# Shaping a minibinder against the ISPpu9 transposase

The target, ISPpu9 transposase (possibly a single domain of it): MAEAKSKLKIINPDAAGIDIGSTVHYVCVPEGRDKQHIQKFGCFTVDLHNLAKWLKKCQVRTVAMESTGVYWIPLFQILESYKFEVKLVNARHVKNVPGRKSDVQDCQWLQQLHSYGLLQGSFRPENLFKISER

The starting design, a helical minibinder of 78 residues: MSFEEALKFAKELLAEVIKKNGGVEEAYKIAAKYLGEEIIEPFMKKVKEQKLDDEEAIEALIELLANFFERNYFEELQ

The site combines the target's helical residues His93, Gln105, Asp106, Gln108, Trp109, Gln112 and Leu113 with loop residues, including Lys7 to Lys9, Asn96, Val97 and Gly117 to Gln120. None of these binders has been made or tested, so every structure and binding effect is a prediction. Each trial mutates the best design so far and is compared with it.

## Trial 1

Q: The binder's Glu56, on helix 4, rests against the target's Lys7. What happens with leucine in place of Glu56?

A: The mutation is predicted to weaken binding and is dropped. No reliable pose emerges, though losing a negative charge beside a lysine is a plausible cost.

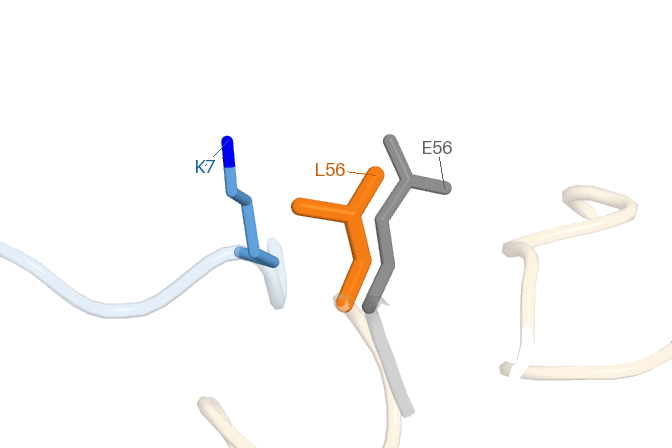
Leucine in place of Glu56, overlaid on the earlier pose near Lys7, with the old side chain gray, the new one orange and the target blue. In every panel, a dashed line is a polar contact in that particular model; the discussion ignores those that don't recur across predictions.

## Trial 2

Q: The binder's Phe74, on helix 4, has no lasting target contact. What about glutamine in place of Phe74?

A: Predicted binding hardly changes, so the starting design stays. Gln74 hydrogen-bonds to the target's Arg100, perhaps gaining little because water serves both groups equally well.

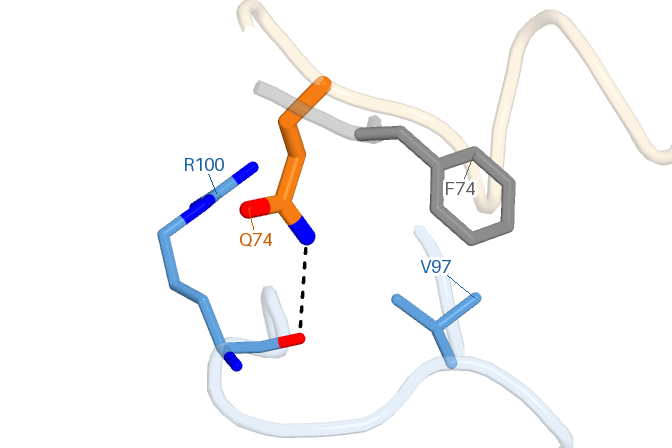
Glutamine in place of Phe74, with the target's Val97 and Arg100.

## Trial 3

Q: The binder's Leu35, on helix 2, meets the target's Asn96 and Trp109, while Glu38 and Lys46, on helix 3, touch His93 and Gly117 respectively. How does it fare with serine in place of Leu35, tyrosine in place of Glu38 and valine in place of Lys46?

A: Together they are predicted to weaken binding, and none is kept. The pose is uncertain, but serine may be too small and polar to cover Trp109.

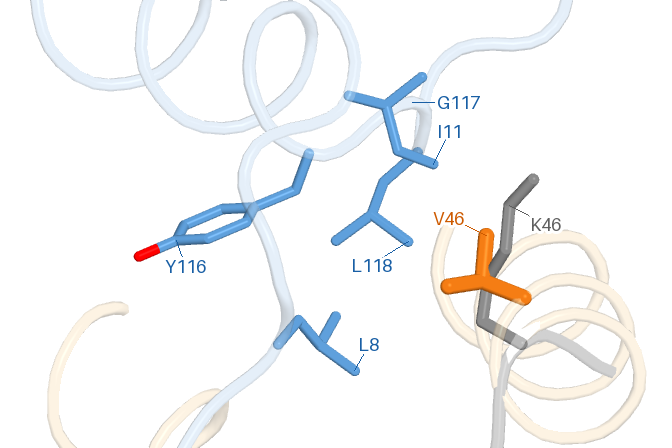
Valine in place of Lys46, near the target's Leu8, Gly117 and Leu118.

## Trial 4

Q: The binder's Asn72, on helix 4, only grazes the target's Arg100, Lys101, Asp106 and Trp109. What does phenylalanine in place of Asn72 do?

A: It is predicted to strengthen binding and is carried forward. The ring settles against the target's Val97, Gln105 and Trp109, probably burying nonpolar surface that asparagine leaves open.

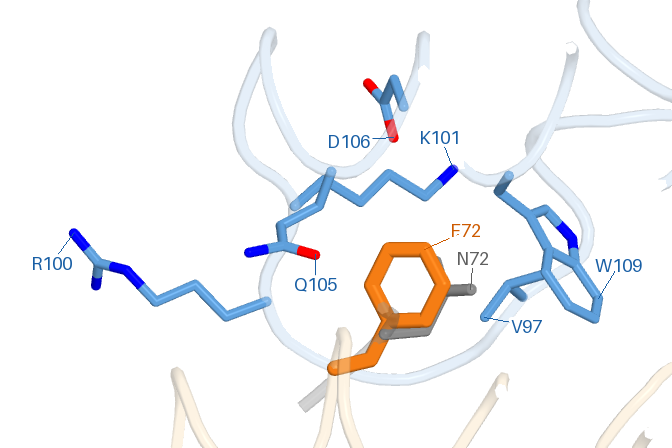
Phenylalanine in place of Asn72, with the target's Val97, Gln105 and Trp109.

## Trial 5

Q: The binder's Arg71 lies against the target's Gln105 and Trp109 and hydrogen-bonds to Gln112, while Phe72 covers Val97, Gln105 and Trp109. What follows from asparagine in place of both Arg71 and Phe72?

A: The pair is predicted to weaken binding sharply and is discarded. No trustworthy pose remains; shortening both side chains probably uncovers Trp109.

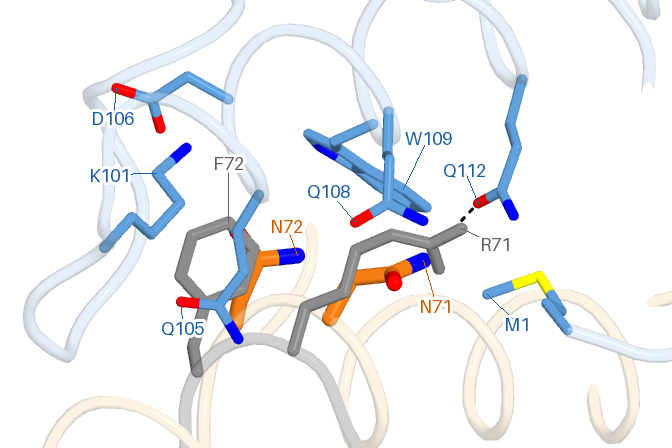
Asparagine in place of Arg71 and Phe72, near the target's Gln105, Trp109 and Gln112.

## Trial 6

Q: The binder's Glu38 touches the target's His93 and bonds through its backbone to Gln120, Pro42 touches Leu118, and Glu75 has no regular partner. What about arginine in place of Glu38, asparagine in place of Pro42 and glutamine in place of Glu75?

A: The set is predicted to strengthen binding and is adopted. Arg38 stays on His93, Gln75 remains free, and Asn42 touches Gln120 and hydrogen-bonds to Leu118's backbone. That bond may help, as may removing a proline from helix 3, but no mutation is isolated.

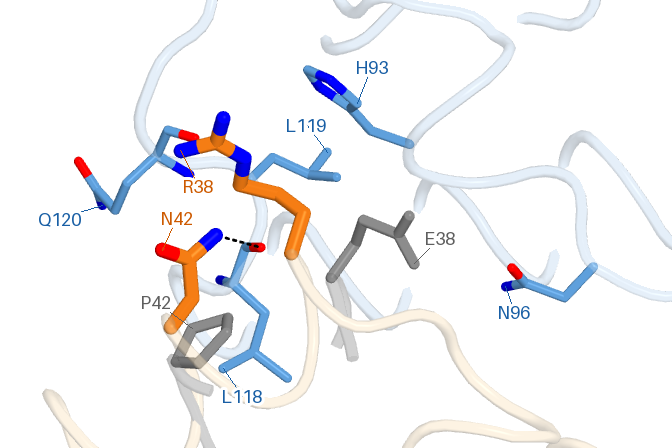
Asparagine in place of Pro42 and arginine in place of Glu38, with the target's His93, Leu118 and Gln120.

## Trial 7

Q: The binder's Tyr34 brushes the target's Asn96, Asn67 touches Gln112, and Phe74 sits free. Where do proline in place of Tyr34, tyrosine in place of Asn67 and glutamine in place of Phe74 lead?

A: They are predicted to weaken binding greatly and are set aside. Pro34 makes a backbone hydrogen bond with Asn96 and Tyr67 still touches Gln112, but the binder's Leu52 and Glu56 lose the target's Leu8 and Lys7. Gln74 was neutral alone, so proline straining helix 2 or tyrosine's bulk seems likelier to blame.

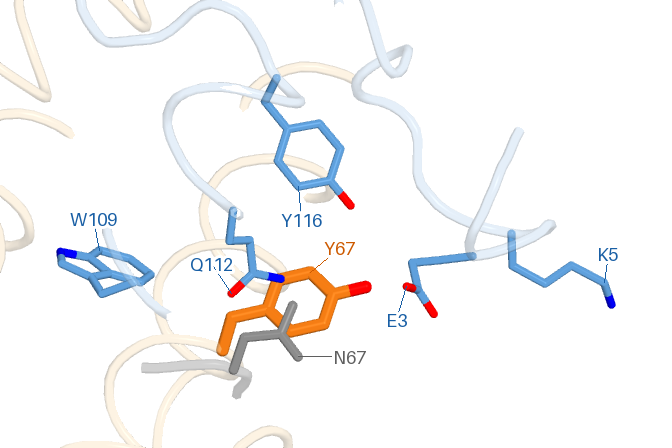
Tyrosine in place of Asn67, with the target's Trp109, Gln112 and Tyr116.

## Trial 8

Q: The binder's loop residue Gly36 skims the target's Asn96, Lys46 touches Gly117, and Phe68 contacts Val97 and Trp109. What comes of aspartate in place of Gly36, tryptophan in place of Lys46 and tyrosine in place of Phe68?

A: This combination is predicted to weaken binding severely and is dropped. Without a dependable pose, the cause is open: the loop may need glycine's flexibility, or the added bulk may not fit.

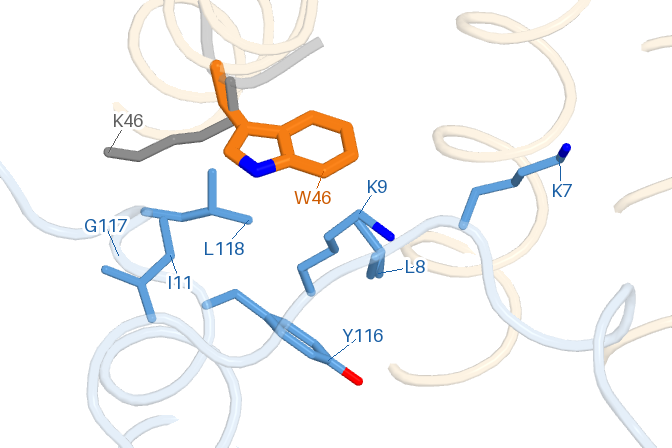
Tryptophan in place of Lys46, near the target's Leu8, Tyr116 and Leu118.

## Trial 9

Q: The binder's Glu56 touches the target's Lys7, and Arg71 spans Gln105, Gln108, Trp109 and Gln112. What about aspartate in place of Glu56 and tyrosine in place of Arg71?

A: Predicted binding stays about level, and neither is kept. Asp56 forms a salt bridge with Lys7, while Tyr71 keeps arginine's packing but loses its hydrogen bonds to Gln105 and Gln112. Gains and losses may cancel.

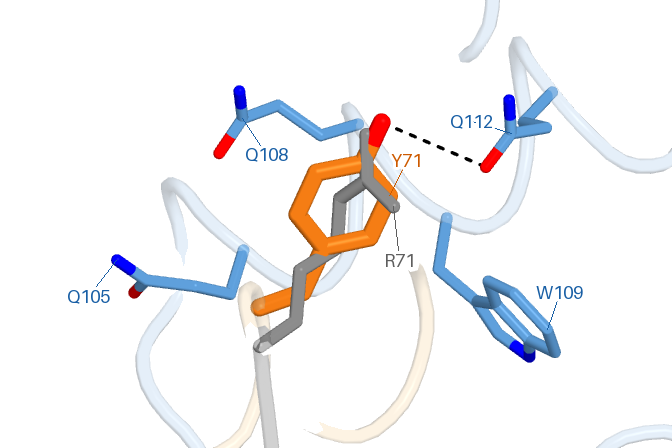
Tyrosine in place of Arg71, with the target's Gln105, Gln108, Trp109 and Gln112.

## Trial 10

Q: On helix 4, the binder's Ala60 grazes the target's Ser6 to Leu8, Leu64 meets Trp109 and Leu118, and Phe72 covers Val97, Gln105 and Trp109. What happens with tryptophan in place of Ala60, isoleucine in place of Leu64 and threonine in place of Phe72?

A: The trio is predicted to weaken binding substantially and is discarded. The binder cannot be placed reliably. Losing the ring at 72 is a likely cost, though tryptophan could also crowd the interface.

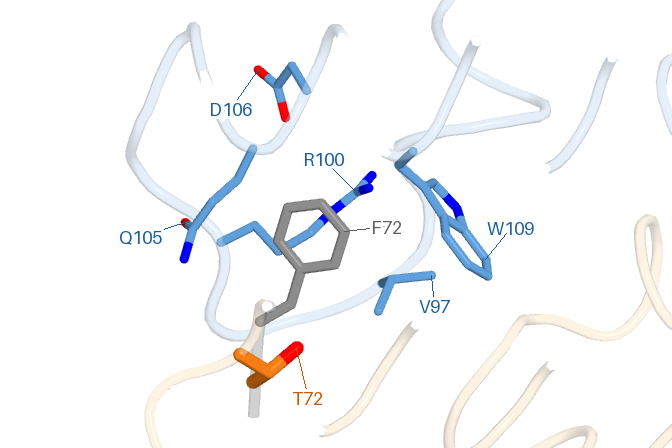
Threonine in place of Phe72, near the target's Val97, Gln105 and Trp109.

## Trial 11

Q: The binder's Arg38, Ile39 and Lys46 touch the target's His93, Leu113 and Gly117 respectively. How do tyrosine in place of Arg38, leucine in place of Ile39 and tryptophan in place of Lys46 fare?

A: They are predicted to weaken binding, so none stays. Trp46 reaches the target's Leu8, Leu118 and Tyr116's backbone, and Tyr38 bonds to Gln120's backbone. However, the binder's Asn42, Phe43 and Gln50 lose contacts with Leu118, Leu8 and Lys9, suggesting that the larger residues displace their neighbors.

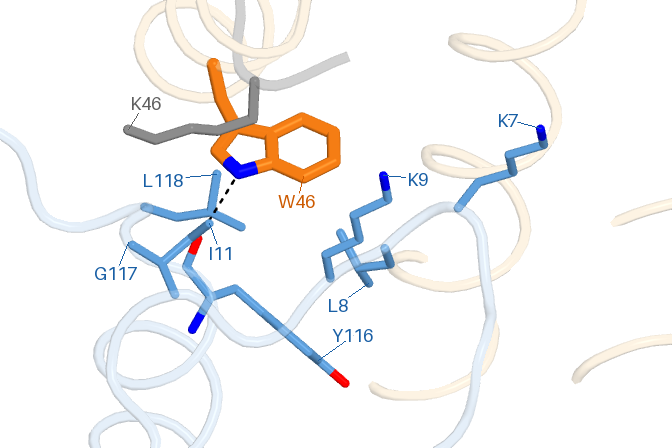
Tryptophan in place of Lys46, with the target's Leu8, Tyr116 and Leu118.

## Trial 12

Q: The binder's Phe43 rests on the target's Leu8, and Phe74 has no steady partner. What about tryptophan in place of Phe43 and tyrosine in place of Phe74?

A: These are predicted to weaken binding markedly and are dropped. Tyr74 stays free and Trp43 adds the target's Leu118, but the binder's Asn42, Leu52 and Glu56 lose Gln120, Leu8 and Lys7. The bigger ring may wedge the surfaces apart.

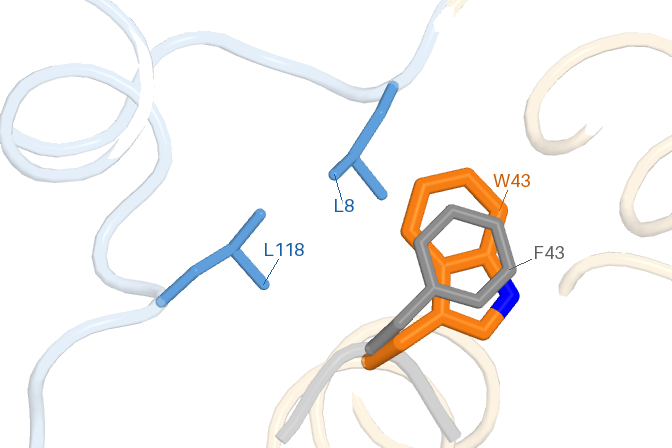
Tryptophan in place of Phe43, with the target's Leu8 and Leu118.

## Trial 13

Q: The binder's Phe68 lies against the target's Val97 and Trp109. What does isoleucine in place of Phe68 do?

A: This single mutation is predicted to weaken binding greatly and is not kept. Ile68 touches the same residues, so the contacts do not explain it. Phenylalanine's flat ring may simply fit more snugly.

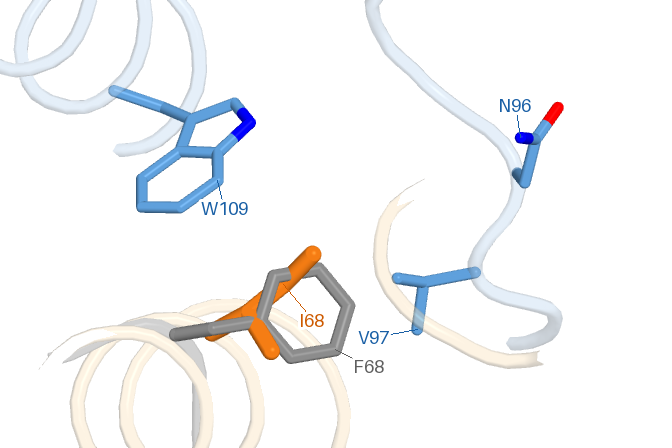
Isoleucine in place of Phe68, with the target's Asn96, Val97 and Trp109.

## Trial 14

Q: The binder's loop residue Leu52 touches the target's Lys7 and Leu8, and Glu59 also touches Lys7. What follows from tyrosine in place of Leu52 and histidine in place of Glu59?

A: Little changes in predicted binding, and the best design so far stands. Both touch Lys7, and Tyr52 hydrogen-bonds to its backbone, but contacts with the target's Leu8 and Lys9 slip away. It looks like an even trade.

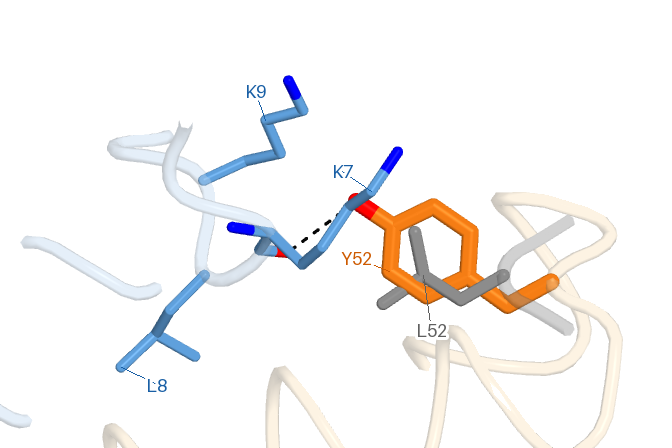
Tyrosine in place of Leu52, with the target's Lys7, Leu8 and Lys9.

## Trial 15

Q: The binder's Arg71 spans the target's Gln105, Gln108, Trp109 and Gln112, while Glu76 has no lasting contact. What about tyrosine in place of Arg71 and leucine in place of Glu76?

A: The pair is predicted to strengthen binding and is carried forward. Tyr71 keeps the packing and hydrogen-bonds to Gln112, while Leu76 reaches the target's Val97. Since Tyr71 brought no gain alongside Asp56, Leu76's nonpolar contact may matter more, though it is not tested alone.

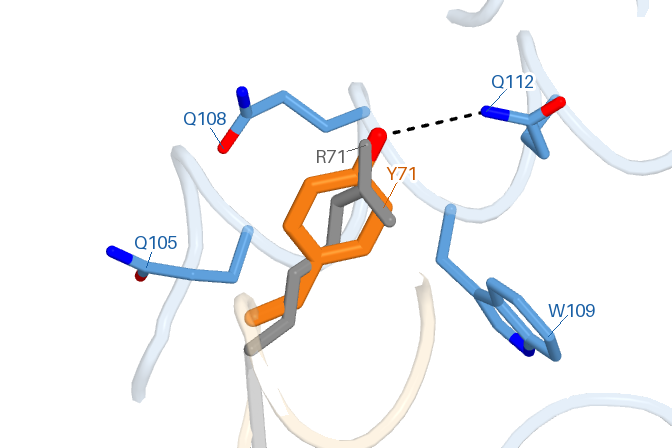
Tyrosine in place of Arg71, with the target's Gln105, Gln108, Trp109 and Gln112.

## Trial 16

Q: The binder's Lys33 brushes the target's Asn96, Lys46 touches Gly117 and Leu118, and Phe72 covers Val97, Gln105 and Trp109. What comes of threonine in place of Lys33, leucine in place of Lys46 and lysine in place of Phe72?

A: They are predicted to weaken binding steeply and are discarded. Thr33 sits free, and Leu46 meets the target's Ile11 and Leu118. Lys72 gains a salt bridge with Asp106 but leaves Val97 and Gln105, probably a poor exchange for a buried ring.

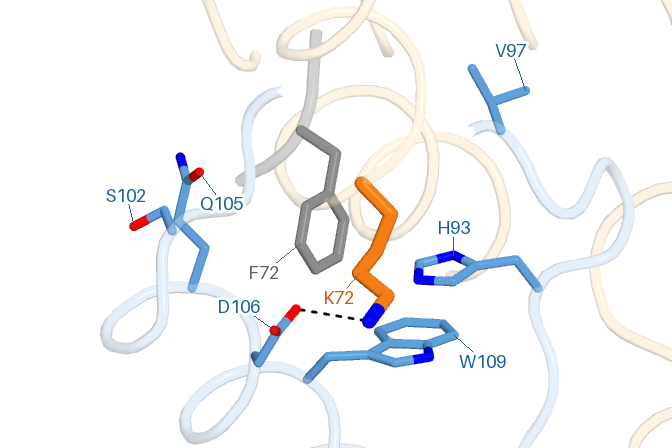
Lysine in place of Phe72, with the target's Val97, Asp106 and Trp109.

## Trial 17

Q: The binder's Phe43 and Leu52 both rest on the target's Leu8. What happens with isoleucine in place of Phe43 and proline in place of Leu52?

A: The changes are predicted to weaken binding considerably and are dropped. No convincing pose appears; the smaller residues may leave Leu8 uncovered, and proline may distort the binder's loop.

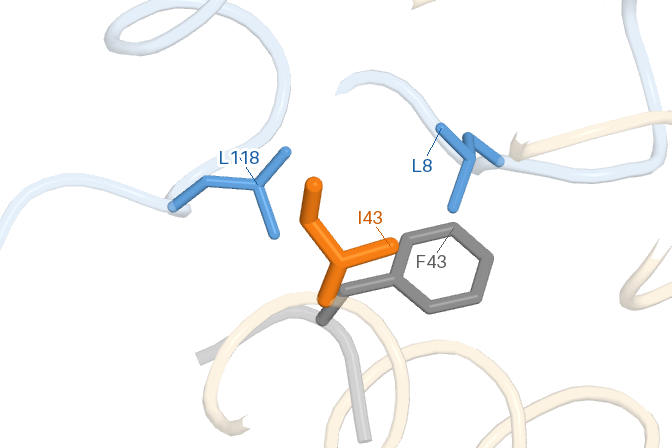
Isoleucine in place of Phe43, near the target's Leu8 and Leu118.

## Trial 18

Q: The binder's Leu7, on helix 1, has no steady target contact, Glu56 touches the target's Lys7, and Asn67 hydrogen-bonds to Gln112. What about lysine in place of Leu7, aspartate in place of Glu56 and isoleucine in place of Asn67?

A: The set is predicted to strengthen binding and is kept. Neither the new lysine nor Asp56 holds a target contact, while Ile67 meets Trp109 and Gln112. Extra nonpolar cover on Trp109 is a plausible reason, though this trial cannot separate the mutations.

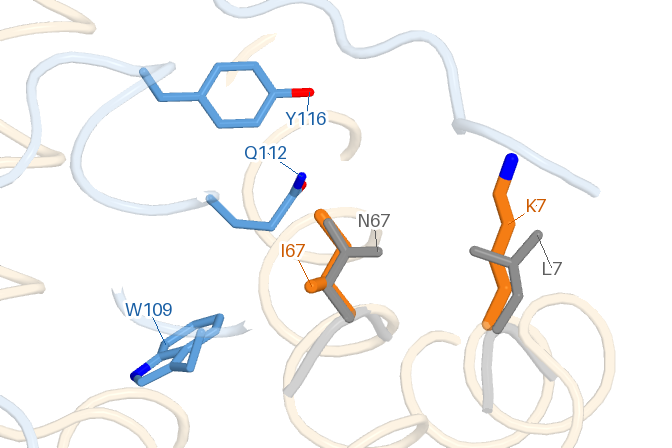
Isoleucine in place of Asn67 and lysine in place of Leu7, with the target's Trp109, Gln112 and Tyr116.

## The final design

The best design overall combines the mutations of trials 4, 6, 15 and 18. It is predicted to bind far more strongly than the start, with a confidently modelled interface.

Its sequence: MSFEEAKKFAKELLAEVIKKNGGVEEAYKIAAKYLGERIIENFMKKVKEQKLDDEDAIEALIELLAIFFEYFYFQLLQ

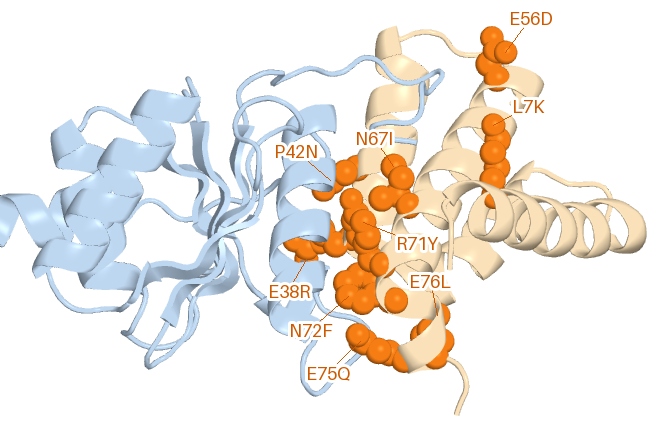
The whole final complex, with the target pale blue, the binder pale orange and side chains that differ from the start as orange spheres.

## What this target wants

The predictions favor nonpolar cover over the target's Trp109 and Val97, supplied by the binder's Leu35, Leu64, Ile67, Phe68, Tyr71, Phe72 and Leu76. Evidence is clearest for phenylalanine at 68 and 72, each tested by a single mutation. Position 71 accepts a long or aromatic side chain.

Around the target's Leu8 and Leu118, they favor keeping the binder's Phe43, Lys46 and Leu52, with Asn42 and Gln50 hydrogen-bonding to the target's backbone. Arg38 and Ile39 cover the target's His93 and Leu113, and an acidic residue seems preferable at binder position 56.

They argue against shrinking the rings at 68 and 72 and, less certainly because the mutations come in groups, against tryptophan at 43, 46 or 60 and proline at 34 or 52. An added hydrogen bond or salt bridge is not enough to improve predicted binding here, especially when it costs existing packing.